Target, a transcriptional regulator: MAALNAVAKRIHNVSPDPVQLTLDDGSTAVYRMHSTEFFQQEFQAEGERVDEADAEYRLITSEDNESVLIGRSGADEDGWTMVGEVTEAVRDEG

Starting binder, a 121-residue nanobody (VHH): QVQLVESGGGLVQAGGSLRLSCAASGFTRPVWRMEWYRQAPGKEREGVASIGRGGHGTRYADSVKGRFTISRDNAKNTVYLQMNSLKPEDTAVYYCNVEIIRGLTSDENYWGQGTQVTVSA

Predicted complex (target, then binder):
Amino acid sequence: MAALNAVAKRIHNVSPDPVQLTLDDGSTAVYRMHSTEFFQQEFQAEGERVDEADAEYRLITSEDNESVLIGRSGADEDGWTMVGEVTEAVRDEG
Amino acid sequence: QVQLVESGGGLVQAGGSLRLSCAASGFTRPVWRMEWYRQAPGKEREGVASIGRGGHGTRYADSVKGRFTISRDNAKNTVYLQMNSLKPEDTAVYYCNVEIIRGLTSDENYWGQGTQVTVSA
Repeated sequence: MAALNAVAKRIHNVSPDPVQLTLDDGSTAVYRMHSTEFFQQEFQAEGERVDEADAEYRLITSEDNESVLIGRSGADEDGWTMVGEVTEAVRDEG
Repeated sequence: QVQLVESGGGLVQAGGSLRLSCAASGFTRPVWRMEWYRQAPGKEREGVASIGRGGHGTRYADSVKGRFTISRDNAKNTVYLQMNSLKPEDTAVYYCNVEIIRGLTSDENYWGQGTQVTVSA
């Protein structure tokens, strides 16, 4: 049985408490994922960035489940735009 | 085989209430976002309310805020629309829509057959 993605597991275990995510461009922000689920090895999540109004964020593991991808859908947008890849997830203590 | 079964429509006087239901079945992947749309005669279909899988992430059209409430029961894969303080301008065919996530930027949407809501003065 193949292991679940470690970053995805951390996000799942912290949620719905705030989680600090670091992206592949080095940027860091705090998110609250109001929905998280593993479907087999595939991680799916939706939530919002705590410092941004009217935008939804989506997390999903890549096809090979090696990466956690993050996308954004703004209030005036149809559909989702790729933001990057999540490289680190930690519980936000503050 | 995928099915969306809507119910709860009908004729009601202005100021009244109705509760719509849409039961989703036959999906092999998680039913993610569930939404209600409506289309009045001679008008384009418009979004009314939507709700995320966890029961959060609700959004409403400005014209229905404070009067309509969306909710879902994941055990039954069913979405509800509680419509209070109904007005004649709410008269429309109401459709449910179910989202299945296929990839980060790709998803499939499935539509119900619609249920008629008629609000008389």

The site lies mainly on the target's strands. It includes the acidic E37, E42, E46 and E56, the polar H34, S35 and Q44, the basic R58, and the nonpolar F39, I60, L69, I70, W80 and M82. The binder initially reaches it through CDR1 (R29, P30, W32, R33), CDR2 (R53, G54, H56) and CDR3 (E99, I101, L104, T105, D107). Numbering is sequential along each chain and follows no antibody scheme.

All structures and binding effects are computed, and none has been tested experimentally. Each trial makes replacements in the baseline, the best binder so far.

## Trial 1: positions 104 and 106

In the L104→D, S106→D variant, predicted recognition of the target is poorer. Binder L104 lies against target R58, I60, L69, I70, G71 and M82 and makes a backbone hydrogen bond to R58, while S106 has no steady partner. The variant cannot be placed reliably. Burying a carboxylate in this largely nonpolar patch is probably costly, although the two replacements are not separated.

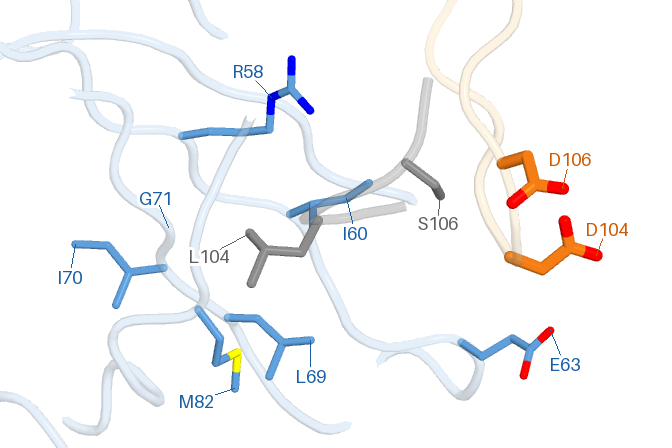
L104→D and S106→D, overlaid on the earlier pose near target R58, I60, L69 and M82, with old side chains gray, new ones orange and target residues blue. Dashes in these pictures mark polar contacts in a single prediction; the discussion ignores those that don't recur across predictions.

## Trial 2: positions 105 and 106

With T105→N and S106→I present, the binder's hold is predicted to loosen. Binder T105 rests against target W80 and T81, and the variant has no dependable binding geometry. Asparagine lacks threonine's methyl group and may suit the tryptophan surface less well, but isoleucine at 106 could also contribute.

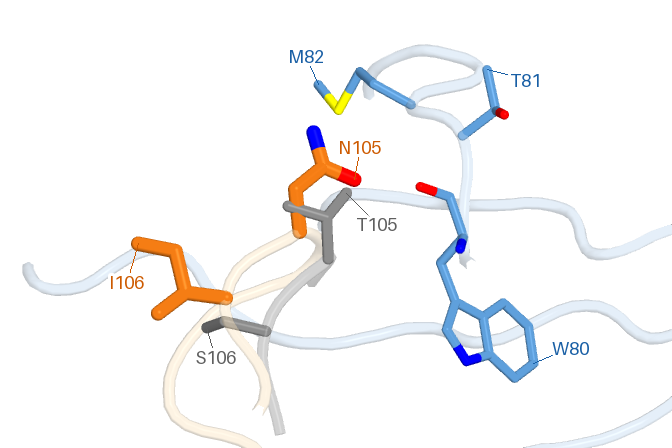
T105→N and S106→I near target W80, T81 and M82.

## Trial 3: position 54

Once G54→L is introduced, binding is expected to decrease. Binder G54 hydrogen-bonds through its backbone to target S35, and with leucine the placement becomes uncertain. So close a backbone approach may leave little room for a bulky, nonpolar side chain.

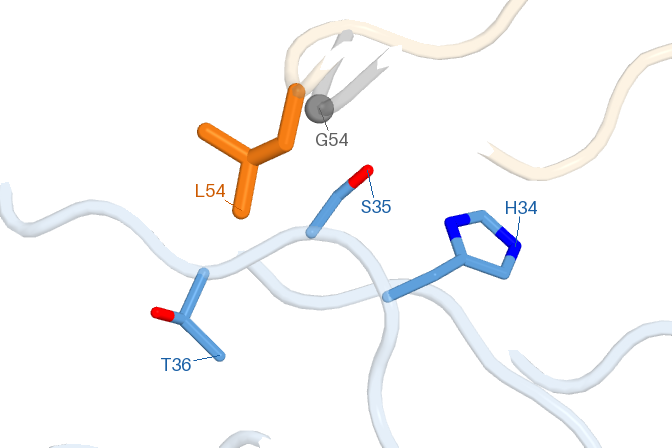
G54→L beside target H34, S35 and T36.

## Trial 4: position 104

For the L104→I variant, the modeled interface binds worse. Binder leucine's fit around target I60, L69 and M82 gives way to an unresolved arrangement. The two isomers are similarly hydrophobic, which suggests that shape matters here, though no contact identifies the difficulty.

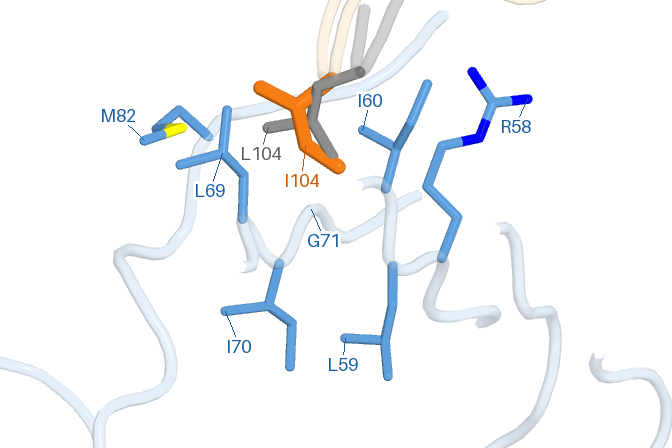
L104→I among target R58, I60, L69, I70 and M82.

## Trial 5: position 52

For G52→S, we expect stronger binding than the baseline's. Binder G52 only grazes target S35, whereas serine hydrogen-bonds to it and rests against H34. A small hydroxyl group plausibly suits this polar edge.

Elsewhere, binder W32 gains contact with target E37, and binder G103 forms a backbone hydrogen bond to target R58. The binder loses the R33 salt bridge to target E46 and the H56 contact with target H34. G52→S enters the baseline.

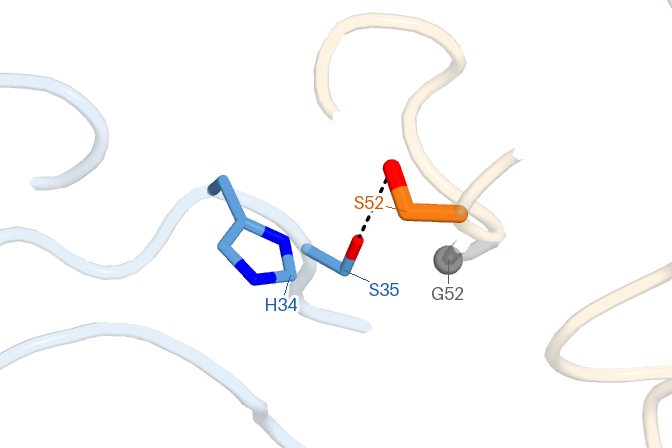
G52→S beside target H34 and S35.

## Trial 6: positions 54 and 101

When G54→S and I101→M are applied, contact with the target should strengthen. Binder S54 trades glycine's bond to target S35 for backbone and side-chain hydrogen bonds to E46, and also touches H34. Binder M101 extends isoleucine's contact with target R58 to Q44 and I60. Serine offers the carboxylate a donor and methionine offers flexible reach, so either may help.

Binder S52 now bonds to target E46, and binder R53 to target S35. Binder W32 leaves target S35, E37 and Q44 and meets R58. Both replacements are carried forward.

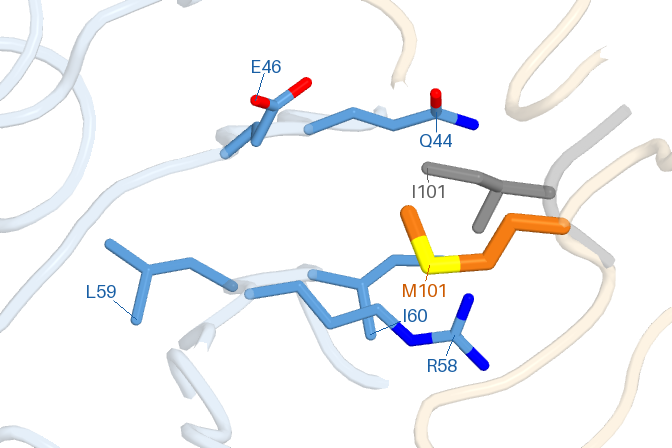
I101→M near target Q44, E46, R58 and I60.

## Trial 7: positions 103, 104 and 107

In the G103→S, L104→V, D107→E variant, recognition is predicted to be poorer. All three binder positions keep their bonds to target R58. V104 loses side-chain contact with target R58 and I60 but gains L59, and binder T105 reaches target M82. Farther away, binder R53 loses its hydrogen bonds to target S35 and Q44. The decline cannot be assigned to any one replacement.

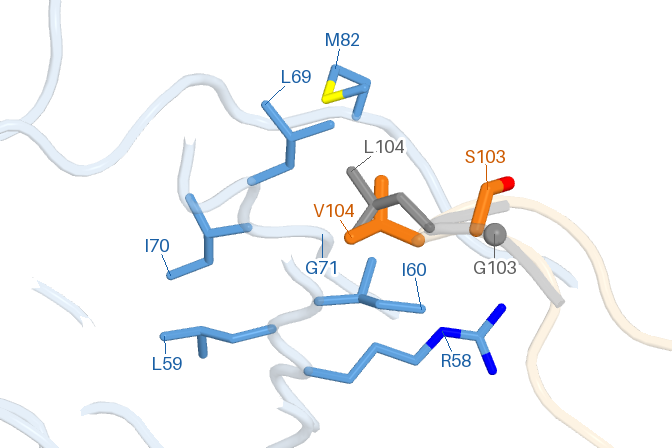
L104→V and G103→S near target R58, I60, L69 and M82.

## Trial 8: positions 29, 52 and 53

With R29→S, S52→D and R53→I present, the modeled hold loosens greatly, and no credible complex emerges. The replacements remove the salt bridges from binder R29 to target E42 and from binder R53 to target E37. They also put a carboxylate where binder S52 bonds to target E46. Together they probably spoil the charge match with this acidic surface.

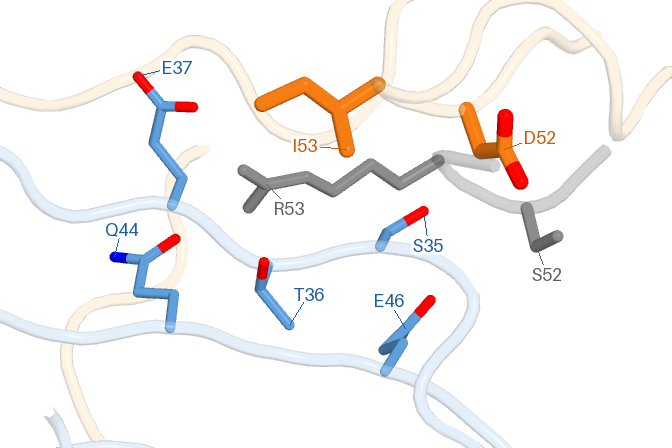
R53→I and S52→D near target S35, E37, Q44 and E46.

## Trial 9: positions 103 and 107

Once G103→A and D107→N are introduced, binding is expected to decrease. Binder A103 keeps the backbone bond to target R58, but N107 offers that arginine only a neutral hydrogen bond in place of a salt bridge. The lost charge is a plausible cause, although the added methyl group at 103 may also matter.

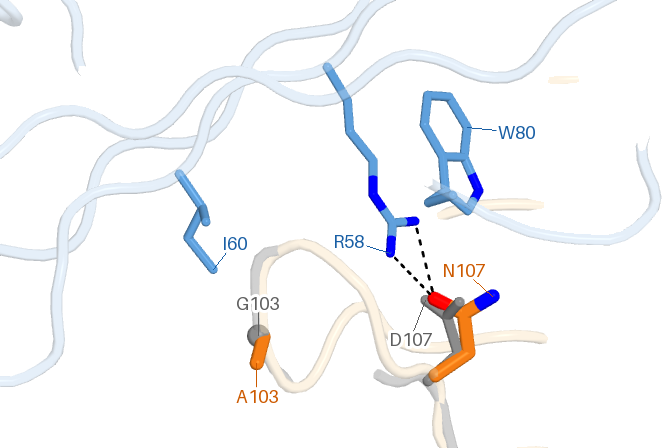
G103→A and D107→N near target R58, I60 and W80.

## Trial 10: positions 53 and 103

For R53→S with G103→E, the interface is predicted to bind far worse, and its geometry is uncertain. Serine has neither the charge nor the length with which binder R53 engages target E37, S35 and Q44. Glutamate, meanwhile, adds bulk where binder G103 approaches target R58. Either change could be disruptive.

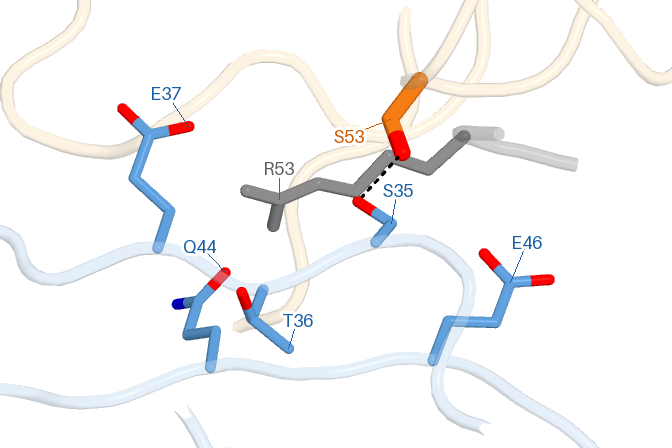
R53→S near target S35, E37, Q44 and E46.

## Trial 11: positions 52 and 53

For S52→H with R53→N, we expect much weaker binding than the baseline's. The variant finds no well-defined position on the target. Asparagine cannot preserve binder R53's salt bridge to target E37, and a histidine ring may crowd the space where binder S52 bonds to target E46.

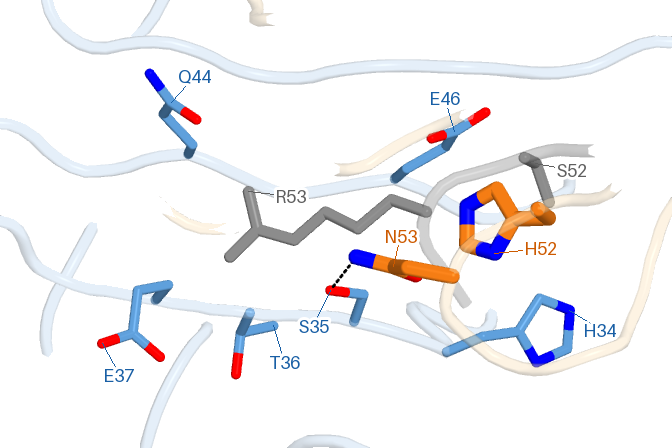
R53→N and S52→H near target H34, S35, E37 and E46.

## Trial 12: position 106

When S106→Q is applied, predicted binding should remain about the same. Serine and glutamine at this binder position both merely brush target R58, so the longer polar side chain apparently adds little. The baseline keeps serine.

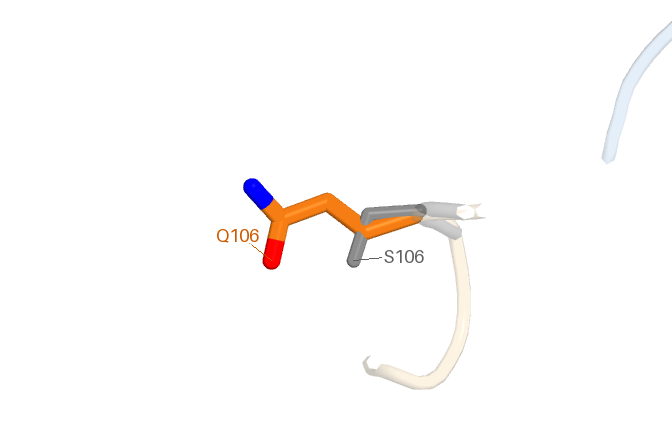
S106→Q, with no target residue close enough to be drawn.

## Trial 13: positions 28, 104 and 106

In the T28→W, L104→F, S106→Y variant, computed recognition is much poorer, with no trustworthy placement. Binder T28 and S106 only skim target F39 and R58, respectively, whereas L104 sits closely against target I60, L69 and M82. Crowding by a rigid ring at 104 is a reasonable inference, but three aromatic residues arrive together.

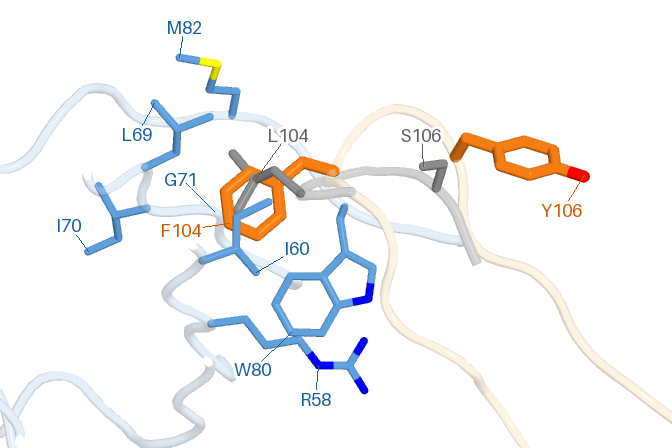
L104→F and S106→Y near target R58, I60, L69, W80 and M82.

## Trial 14: positions 53 and 101

With R53→H and M101→Y present, the hold is predicted to loosen sharply, and the complex is poorly defined. Histidine is short and mostly neutral, making it an unlikely substitute for binder R53 opposite target E37. Tyrosine may also be too rigid to follow binder M101 across target Q44, R58 and I60.

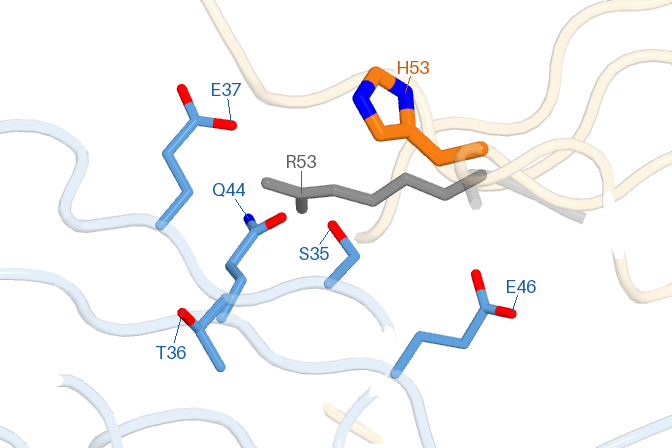
R53→H, overlaid on the earlier pose near target S35, E37, Q44 and E46.

## Trial 15: positions 30, 103 and 104

Once P30→N, G103→Y and L104→W are introduced, binding is expected to fall steeply. The new contacts cannot be established. Binder P30 had supplied a rigid contact with target E37 and F39. Large adjacent rings at 103 and 104 may also obstruct the loop's backbone bonds to target R58.

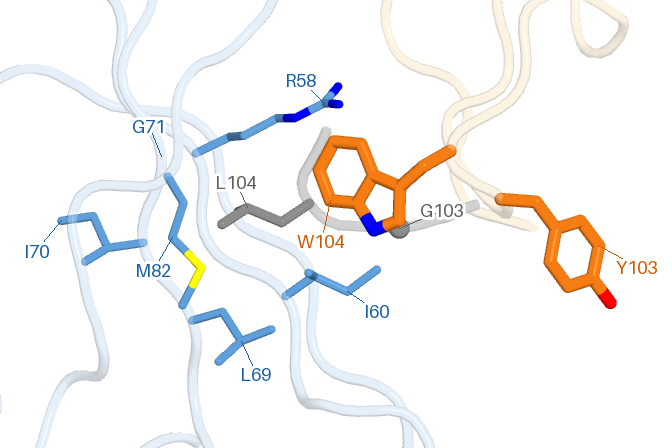
L104→W and G103→Y, overlaid on the earlier pose near target R58, I60, L69 and M82.

## Trial 16: positions 29 and 106

For R29→Q with S106→T, the modeled interface binds worse. Binder Q29 still lies against target F39 but lacks arginine's salt bridge to E42. T106, like serine, scarcely reaches target R58. The lost charge is the likelier explanation, though it is not tested alone.

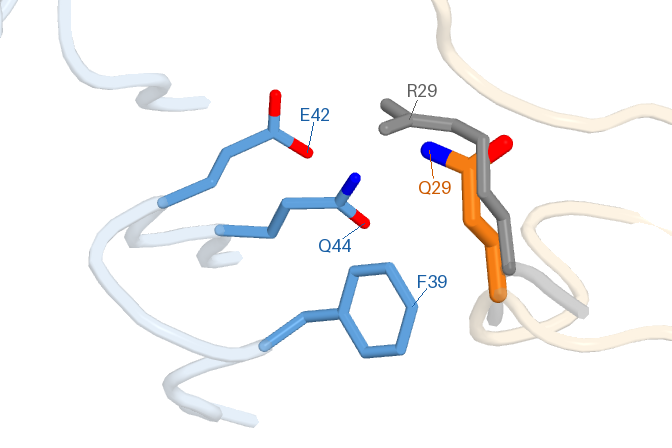
R29→Q near target F39, E42 and Q44.

## Trial 17: positions 53, 104 and 106

For R53→K, L104→V and S106→Q together, we expect much stronger binding than the baseline's. Binder K53 keeps the salt bridge to target E37 and the backbone bond to E46, while giving up the hydrogen bonds to S35 and Q44. Binder V104 keeps its backbone bond to target R58, but its side chain touches only I60, L69 and I70. Binder T105 gains target M82, and Q106 remains peripheral.

Positive charge and aliphatic character are preserved, yet the contacts do not explain so large a gain. S106→Q alone changes little, and L104→V also appears in the lower-ranked variant of trial 7, so the combination may matter. All three are carried forward.

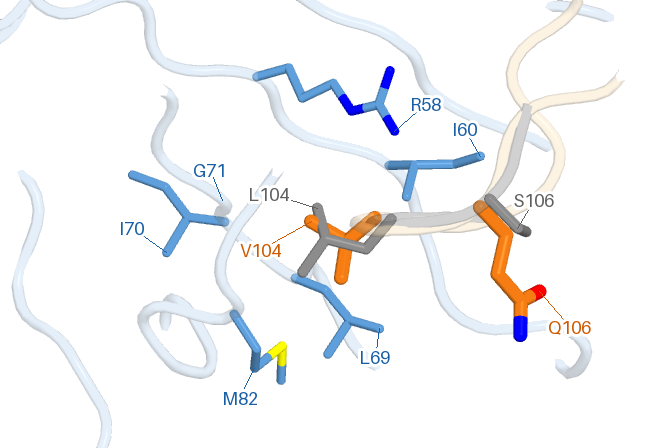
L104→V and S106→Q near target R58, I60, L69 and I70.

## Trial 18: positions 53 and 101

When K53→N and M101→H are applied, contact with the target should weaken greatly. Binder N53 touches target E37 and F39, but a hydrogen bond replaces the E37 salt bridge, and the backbone bond to E46 disappears. Binder H101 hydrogen-bonds to target Q44 and R58 but no longer reaches I60.

The binder also shifts. Its R29 leaves target F39, its P30 leaves target E37, and its W32 exchanges target R58 for S35, F39 and Q44. The new contacts apparently do not compensate for the lost charge and nonpolar fit.

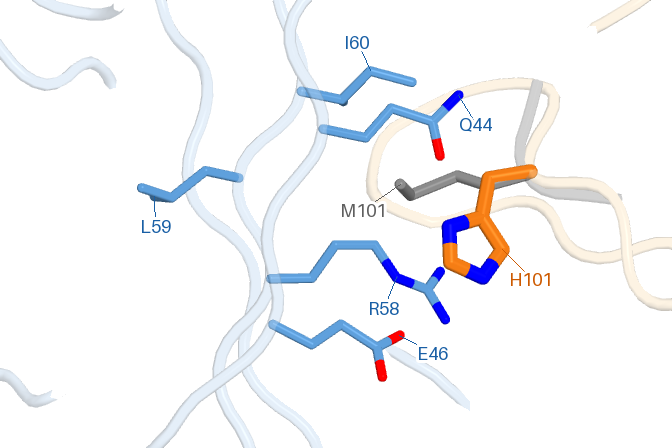
M101→H near target Q44, E46, R58 and I60.

## Trial 19: positions 52 and 105

In the S52→Y, T105→Y variant, predicted recognition is much poorer, and the binding mode is unresolved. Binder S52 bonds to target E46, and binder T105 nestles against target W80, T81 and M82. Tyrosine retains a hydroxyl group but holds it on a large ring, which may not fit at either position.

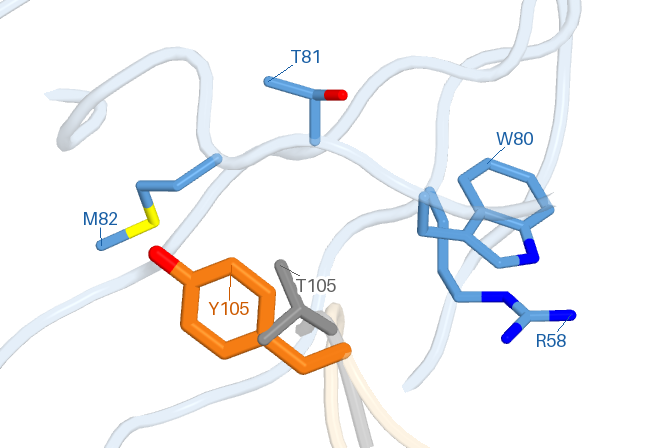
T105→Y near target R58, W80, T81 and M82.

## Final design and target preferences

The best design comes from trial 17 and carries G52→S, R53→K, G54→S, I101→M, L104→V and S106→Q. Its interface is modeled with confidence, and it is predicted to bind far better than the starting nanobody.

Final sequence: QVQLVESGGGLVQAGGSLRLSCAASGFTRPVWRMEWYRQAPGKEREGVASISKSGHGTRYADSVKGRFTISRDNAKNTVYLQMNSLKPEDTAVYYCNVEIMRGVTQDENYWGQGTQVTVSA

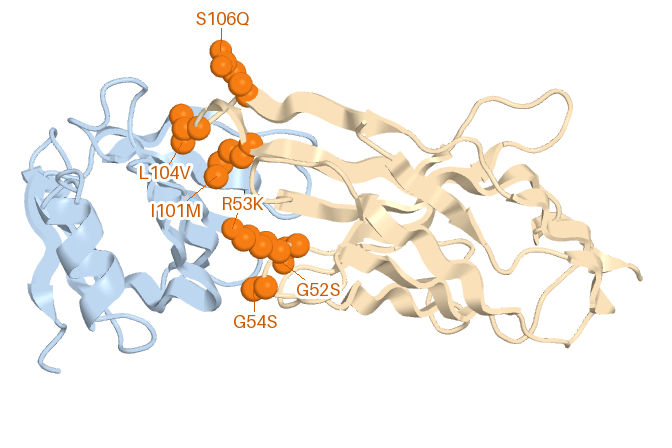
The whole final complex, with the target pale blue, the binder pale orange and side chains that differ from the start as orange spheres.

The predictions favor matched charges: binder R29 opposite target E42, binder K53 opposite target E37, and binder D107 opposite target R58. Binder R33 and R59 also pair with target E56. Small hydroxyl side chains at binder 52 and 54 suit target E46, while binder P30 covers target F39 and binder W32 lies against target A45, E46 and R58.

In CDR3, they favor flexible methionine at 101 and glycine at 103, with the backbone at 103 and 104 bonded to target R58. Binder 104 suits valine or leucine against target I60, L69 and I70, although isoleucine fares worse. Threonine at 105 suits target W80, T81 and M82, and position 106 contributes little contact.

The changes to avoid, mostly inferred from combined replacements, are loss of charge at binder 29, 53 or 107, acidic residues at 52 or 104, leucine at 54, and rings at 52, 101 or 103–105.